Reshaping a nanobody against phosphoribosylglycinamide formyltransferase

The starting design is a nanobody modelled against phosphoribosylglycinamide formyltransferase from Campylobacterales, or possibly one domain of it. All structures are computed rather than measured, as is each outcome, which is inferred from how a structure prediction scores the interface.

Target sequence: MVVKKLAVLFSGSGSNLEAILQKLHGKVFGETKIEVVLTLSNKADAGGIAKAAKFGLQSVILNHKDFASREEFDAALVREIEKSGAELTVLAGFMRILTPVFTSRVRAINLHPSLLPLFKGAHA

Starting nanobody: QVKLEESGGGSVQTGGSLRLTCAASGRTLGINIVGWFRQAPGKEREFVSGITWNGGVLGYADSVKGRFTISRDNAKNTVDLQMNSLKPEDTAIYYCAAKVMIEDGDDDKEKDYWGQGTQVTVSS

Co-folded model of the target and the binder:
């Protein structure tokens, strides 16, 4: 049994976070168990915090406004992710531009809710 | 600001191939998703394919599956659409679009950018 540890970063309502928790957290797929070990928001009022709490996960809150630079905020993100033991980080509606401080040290993927939503200015 | 430029369009006979390139320039740090869209005369603009900036393919419209391949070249800041087995129904203006995280005061937000389009014409 191999455990794959995930971190999930979000800024808002946490609909994608909730889907990850419902469908993946604590589940076994073949010989792999998926475990979310960190949920983190840059917004203290993000609705995803309550959603994570329903699954027994207390979210870490790192408000980007408390840091002097993007690089210092990103370093704090990396420290929390490394402390959690996560092997893959899922950006689930995380509304921050990430610098090489983060991108060079963290394996991350963006989660998108559908194949592609319409871009603004491109309707019918 | 991010600027998107399409190239590689042109005329080809049914069964032929074309490769479209979307070149991103300017402040590319915040690019998240790049997509290809197309608009035939008298029709609504439709999704063709999408890819994350780190190379994760998001999907294809049913009408192009198995014939079109989207890919990203990290070294060149480009996203390509390889179009094989072209049909007259593929005739359209093809647009590149990107979802880009940009600064907005103390917060960041996502904004859509569009290229000007490149014509693809497939003759019988």

Residues are numbered sequentially along each chain, not by an antibody scheme. The binder leans mostly on CDR3. Its acidic Glu103, Asp107 and Asp108 form salt bridges among the target's Lys43, Lys65, Arg70 and Arg96, while its Met101 rests on target Met95 and Ile97. Elsewhere, binder Phe37, Ala97, Lys99, Asp112 and Trp114 gather around target Phe119. Each variant is compared with the parent sequence, meaning the best design so far.

What does Leu58→Gln in CDR2 do? It gives a better predicted binder and becomes the parent sequence. Leucine only grazes target Leu115 and Leu116, and glutamine grazes just Leu115. The gain may lie along the loop, where binder Thr52 now meets target Asn110 and binder Asn54 pairs with it backbone to backbone.

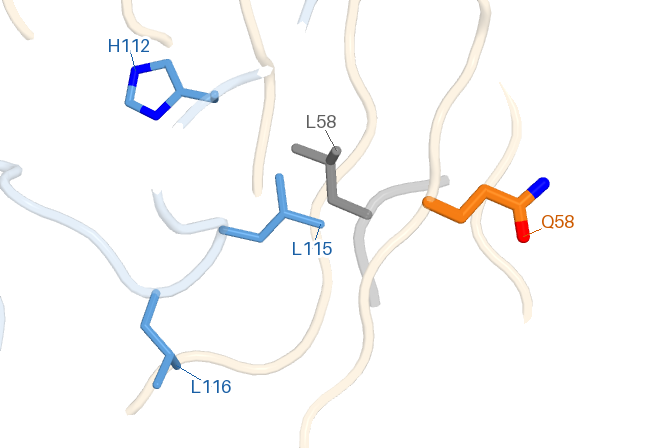
Leu58→Gln, with the old side chain in gray, the new in orange, and target His112, Leu115 and Leu116 in blue. These views use one predicted model apiece and draw its polar contacts as dashes; the text goes by what most predictions agree on, which may be fewer bonds.

How about Asn54→Phe in the same loop? This comes out far ahead in the prediction and is kept. Asparagine's side-chain hydrogen bond to target Asn110 goes, but the backbone pairing stays, and the ring reaches beyond target Ile109 and Asn110 to Leu91, Thr103 and Ala108. Covering this largely nonpolar patch probably more than repays the lost polar contact.

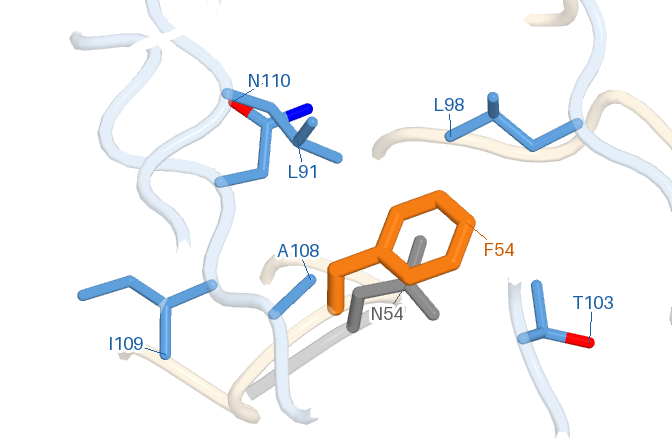
Asn54→Phe with target Leu91, Leu98, Thr103, Ala108, Ile109 and Asn110.

What follows from Gly30→Leu + Phe54→Glu? The pair is predicted to destabilize the complex greatly. In CDR1, Leu30 settles against target Ile97, but binder Leu29 loses that contact. Glu54 gives up the ring's packing and the backbone pairing, merely brushing target Asn110. A charge plausibly suits that patch badly, though the two effects cannot be separated.

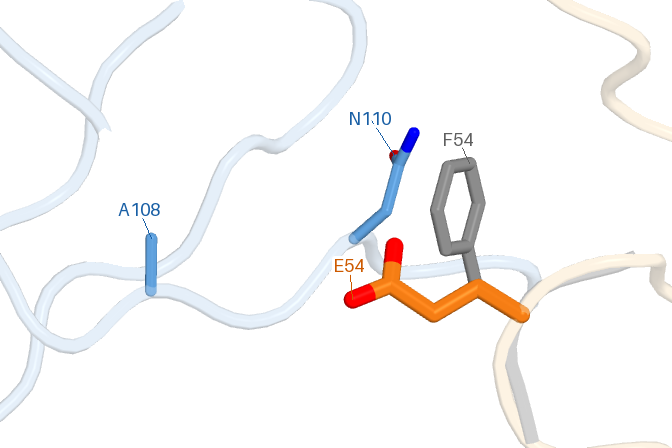
Phe54→Glu with target Ala108 and Asn110, the old binder laid onto the new pose.

And Trp53→Glu in CDR2? It is far inferior by the score. Tryptophan has no stable target contact, and glutamate only skims target Asn110, yet binder Thr52 and Phe54 both lose hydrogen bonds to that residue's backbone. The tryptophan may hold the loop in shape for its neighbors.

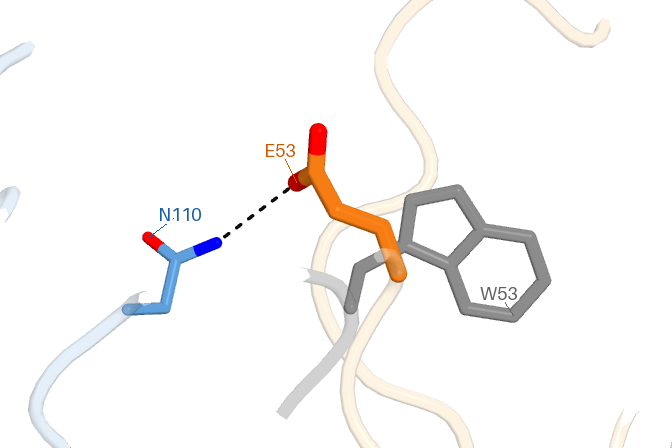
Trp53→Glu with target Asn110.

In CDR3, what comes of Lys99→Ser + Glu103→Trp? The variant is a much poorer predicted binder. Serine loses lysine's packing on target Leu118 and Phe119 and its hydrogen bond to the Leu118 backbone. Tryptophan, being uncharged, cannot keep glutamate's salt bridge with target Arg70. The binder also shifts, and either replacement could be responsible.

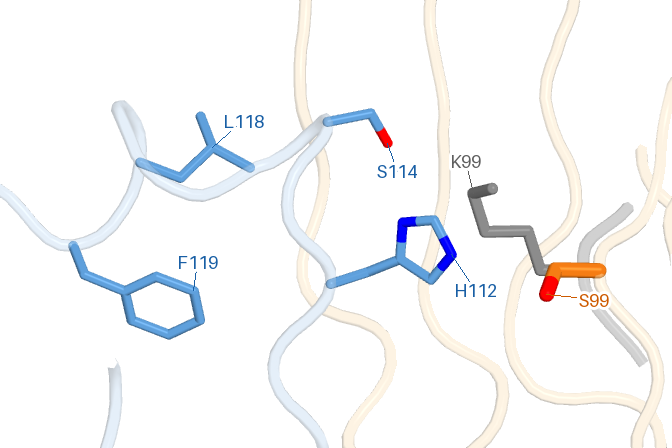
Lys99→Ser with target His112, Ser114, Leu118 and Phe119.

Where does Val57→Ile + Glu110→Met land? It is computed to be favorable, and both replacements enter the parent sequence. In CDR2, valine's faint contacts with target Asn110 and Leu111 give way to isoleucine packing against target Ile109, and binder Asn32 gains hydrogen bonds to target Asn110, although binder Thr52 loses one. Binder position 110, in CDR3, only grazes target Met95 before and after. The new nonpolar contact is a plausible cause, but neither replacement is tested alone.

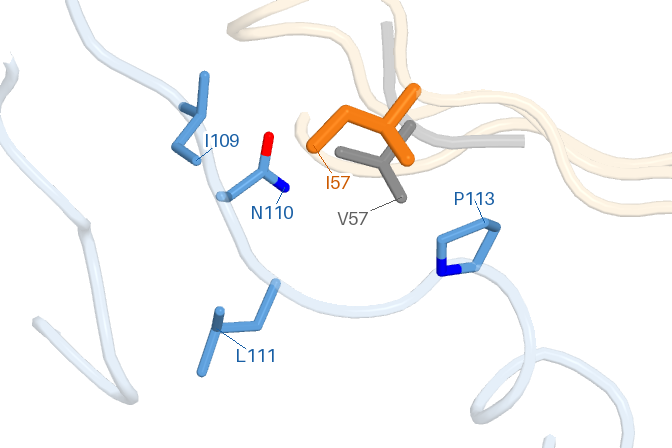
Val57→Ile with target Ile109, Asn110, Leu111 and Pro113.

What would you expect of Phe54→Ile? It comes out behind in the prediction. Isoleucine keeps the backbone pairing and still lies against target Leu91, Ala108 and Ile109, but loses the packing that the ring now makes with target Leu98, Thr103 and Asn110. Size and shape therefore seem to matter alongside hydrophobicity.

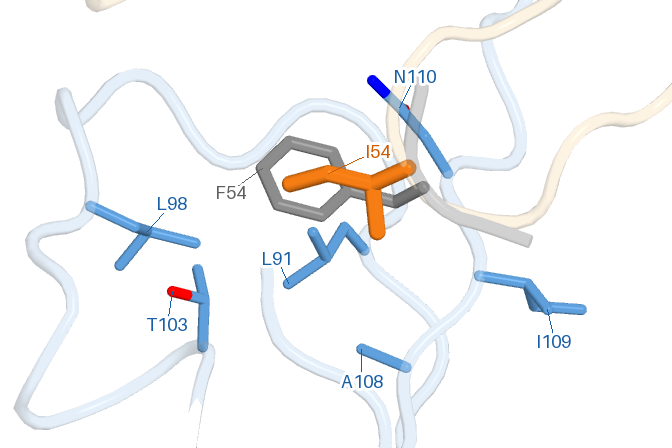
Phe54→Ile with target Leu91, Leu98, Thr103, Ala108, Ile109 and Asn110.

How does Gly35→Glu in CDR1 fare? It is about level by the score, so the parent sequence stands. Glycine makes no lasting target contact and glutamate scarcely reaches target His112, which suggests there is room for a side chain but little for it to gain.

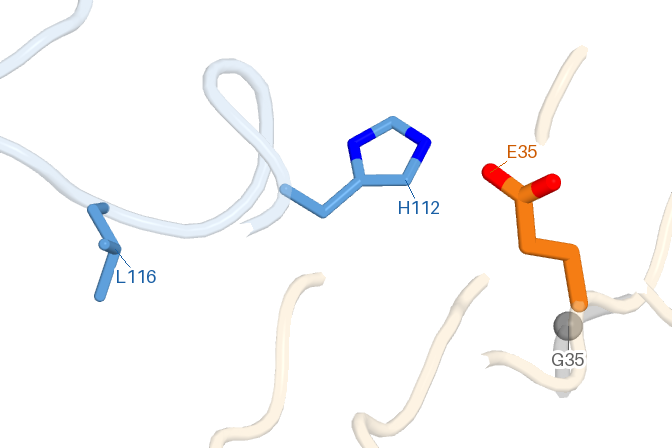
Gly35→Glu with target His112 and Leu116.

Next door, what about Val34→Thr? This is computed to be strongly unfavorable. Neither side chain engages the target, but backbone hydrogen bonds vanish from binder Asn32 to target Asn110 and from binder Gly55 to target Ala108. Valine may support the loops from within, where a hydroxyl would be poorly accommodated.

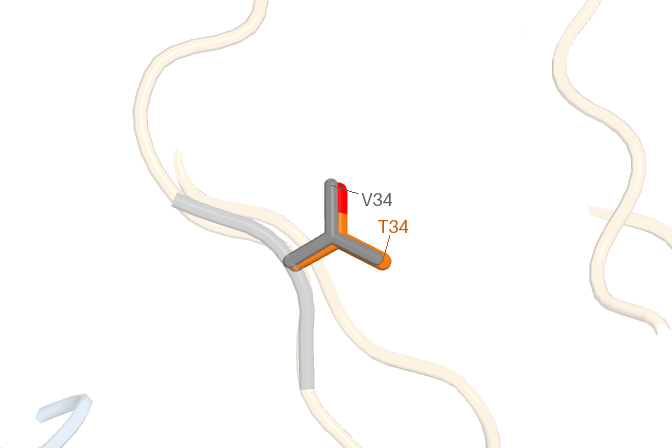
Val34→Thr, with no target residue close enough to be drawn.

What happens with Ala98→Leu + Lys99→Ile in CDR3? The variant falls far behind in the prediction. Neither position holds the target steadily in the current parent sequence, and the variant cannot be placed reliably on the target, so contacts offer no explanation.

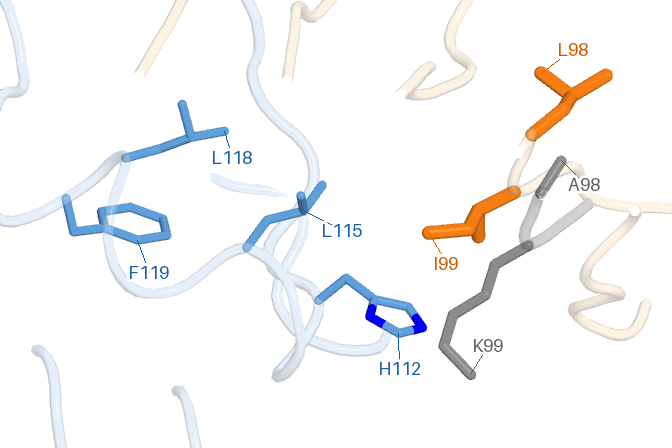
Ala98→Leu + Lys99→Ile with target His112, Leu115, Leu118 and Phe119.

How does Phe54→Asn + Asp112→Asn compare? It is a far poorer predicted binder. Asn54 retains only a glancing contact with target Ala108, and the binder moves. Binder position 112, in CDR3, has no firm contact in either form. Losing the ring is the likelier cause, given the earlier direct comparison of asparagine and phenylalanine.

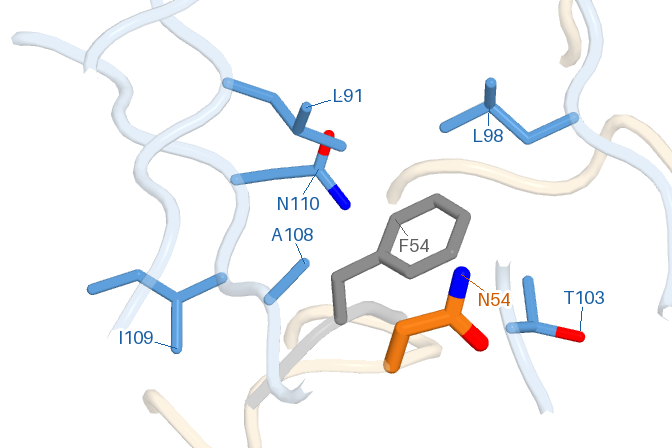
Phe54→Asn with target Leu91, Leu98, Thr103, Ala108, Ile109 and Asn110.

What is the effect of Gly59→Asp in CDR2? The prediction is essentially unchanged, and the replacement is not kept. Where glycine has no regular partner, aspartate just brushes target Leu116, probably leaving its charge exposed to water at the interface's edge.

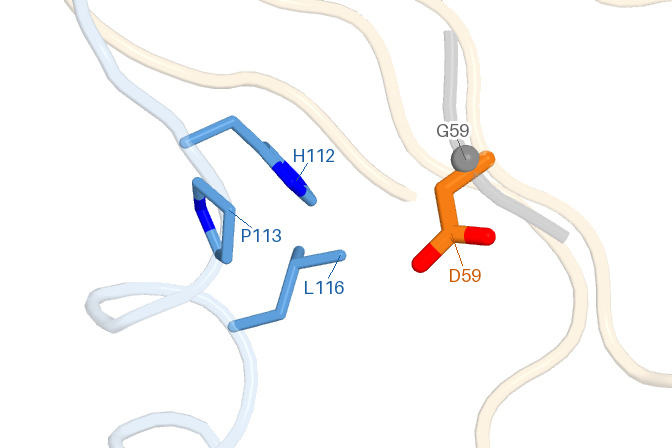
Gly59→Asp with target His112, Pro113 and Leu116.

And Ile33→Pro in CDR1? It is predicted to destabilize the complex severely. Isoleucine only lightly touches target Asn110 and Leu111, yet with proline no dependable arrangement emerges. Proline restricts the backbone and removes an amide hydrogen, so it may distort the loop.

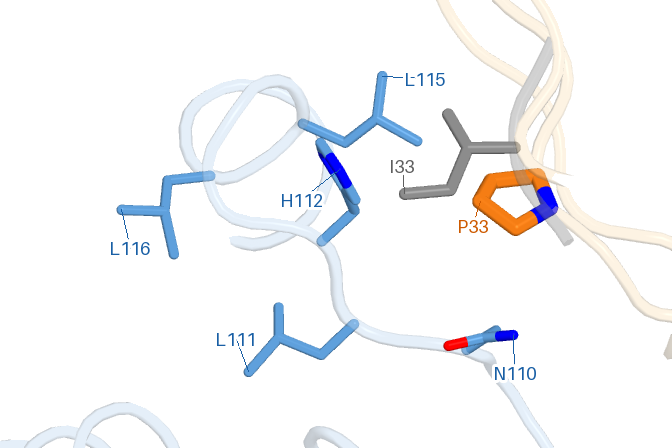
Ile33→Pro with target Asn110, Leu111, His112, Leu115 and Leu116.

What does Gln58→Leu, restoring the starting residue, do here? By the score, it is greatly inferior. Glutamine now has no persistent target contact, whereas leucine presses against target His112 and Leu116. But the binder shifts, and its Asn32, Thr52 and Phe54 each lose a contact with target Asn110. Leucine may draw the binder into a less favorable position, so an added contact need not help.

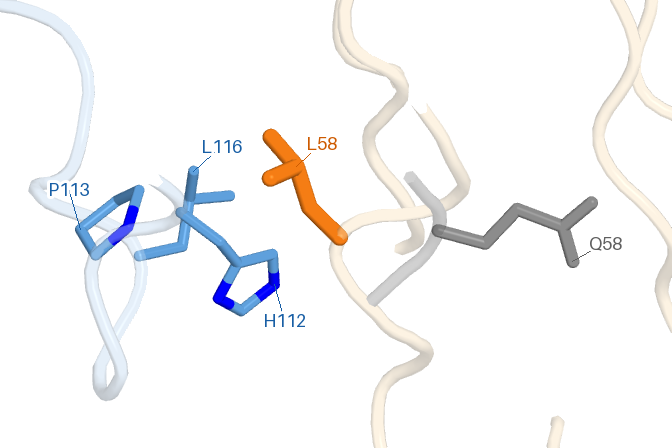
Gln58→Leu with target His112, Pro113 and Leu116.

What of Phe54→Asn + Gln58→Leu together? The combination is computed to be highly unfavorable. Asn54 keeps none of the ring's contacts, and Leu58 only skims target His112 and Pro113. Binder Lys99 regains target Leu118, but binder Gly55 loses its backbone pairing with target Ala108. The result agrees with the separate comparisons at both positions.

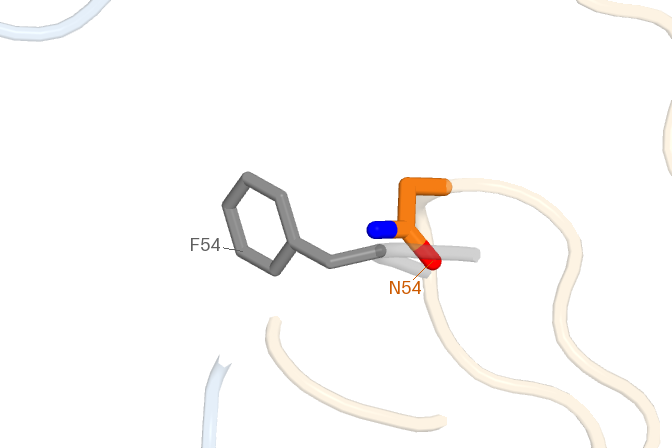
Phe54→Asn, the old binder laid onto the new pose, with no target residue close enough to be drawn.

Where does Gly50→Arg in CDR2 leave the design? It ends up far behind in the prediction. Glycine has no steady target partner, and arginine barely reaches target Leu116, while binder Asn32 loses its backbone hydrogen bond to target Asn110. The bulky, charged side chain may crowd nearby loops.

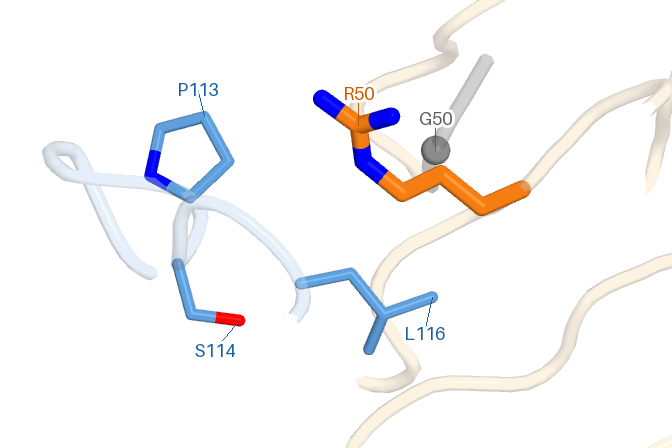
Gly50→Arg with target Pro113, Ser114 and Leu116.

How does Phe54→Leu + Lys99→Gly turn out? This is a much poorer predicted binder. Leucine preserves the backbone pairing with target Asn110 but none of the ring's packing. Binder position 99 has no stable target contact either way, although glycine could loosen CDR3, so the loss cannot be assigned to one replacement.

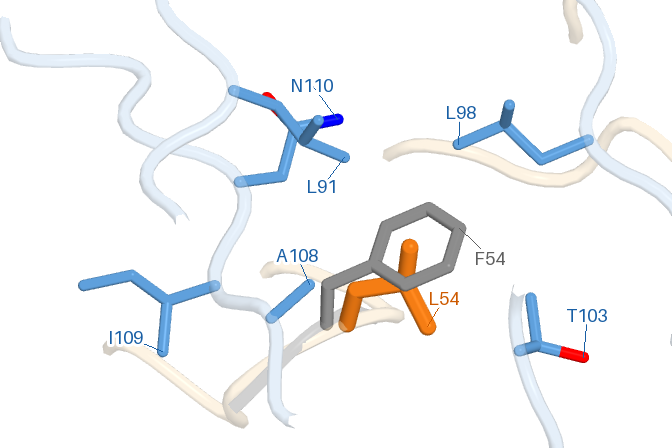
Phe54→Leu with target Leu91, Leu98, Thr103, Ala108, Ile109 and Asn110.

The best design overall carries Asn54→Phe + Val57→Ile + Leu58→Gln + Glu110→Met. It is a far better predicted binder than the start, and its interface is modelled with confidence.

Final nanobody: QVKLEESGGGSVQTGGSLRLTCAASGRTLGINIVGWFRQAPGKEREFVSGITWFGGIQGYADSVKGRFTISRDNAKNTVDLQMNSLKPEDTAIYYCAAKVMIEDGDDDKMKDYWGQGTQVTVSS

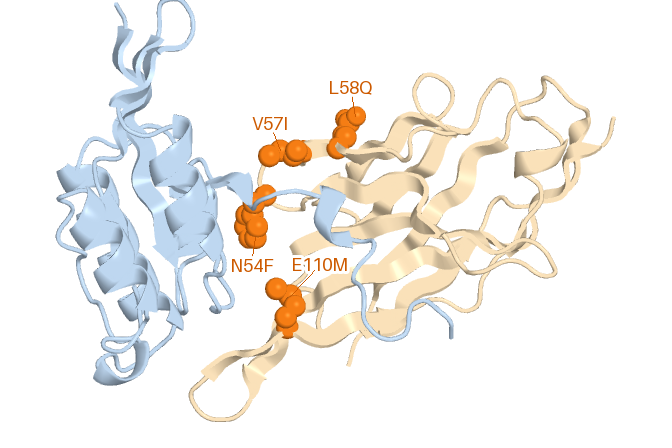
The final complex, with the target pale blue, the binder pale orange, and side chains that differ from the start as orange spheres.

So what does this target want from a binder? The predictions favor phenylalanine at binder position 54, covering the patch around target Leu91, Leu98 and Ile109, with the backbones of binder residues 54 and 55 paired to target Asn110 and Ala108. They prefer glutamine to leucine at binder position 58, and favor Ile57 and Met110 as a pair. The best model also uses binder Asn32 and Thr52 against target Asn110, nonpolar binder Leu29 and Met101 against target Ile97, and an acidic CDR3 facing target Lys43, Arg70 and Arg96, though no variant isolates these contacts.

The predictions also favor keeping binder Ile33, Val34, Gly50 and Trp53, which hardly touch the target but may shape the loops that do. They disfavor smaller or polar side chains at binder position 54, proline at 33, threonine at 34, arginine at 50 and glutamate at 53.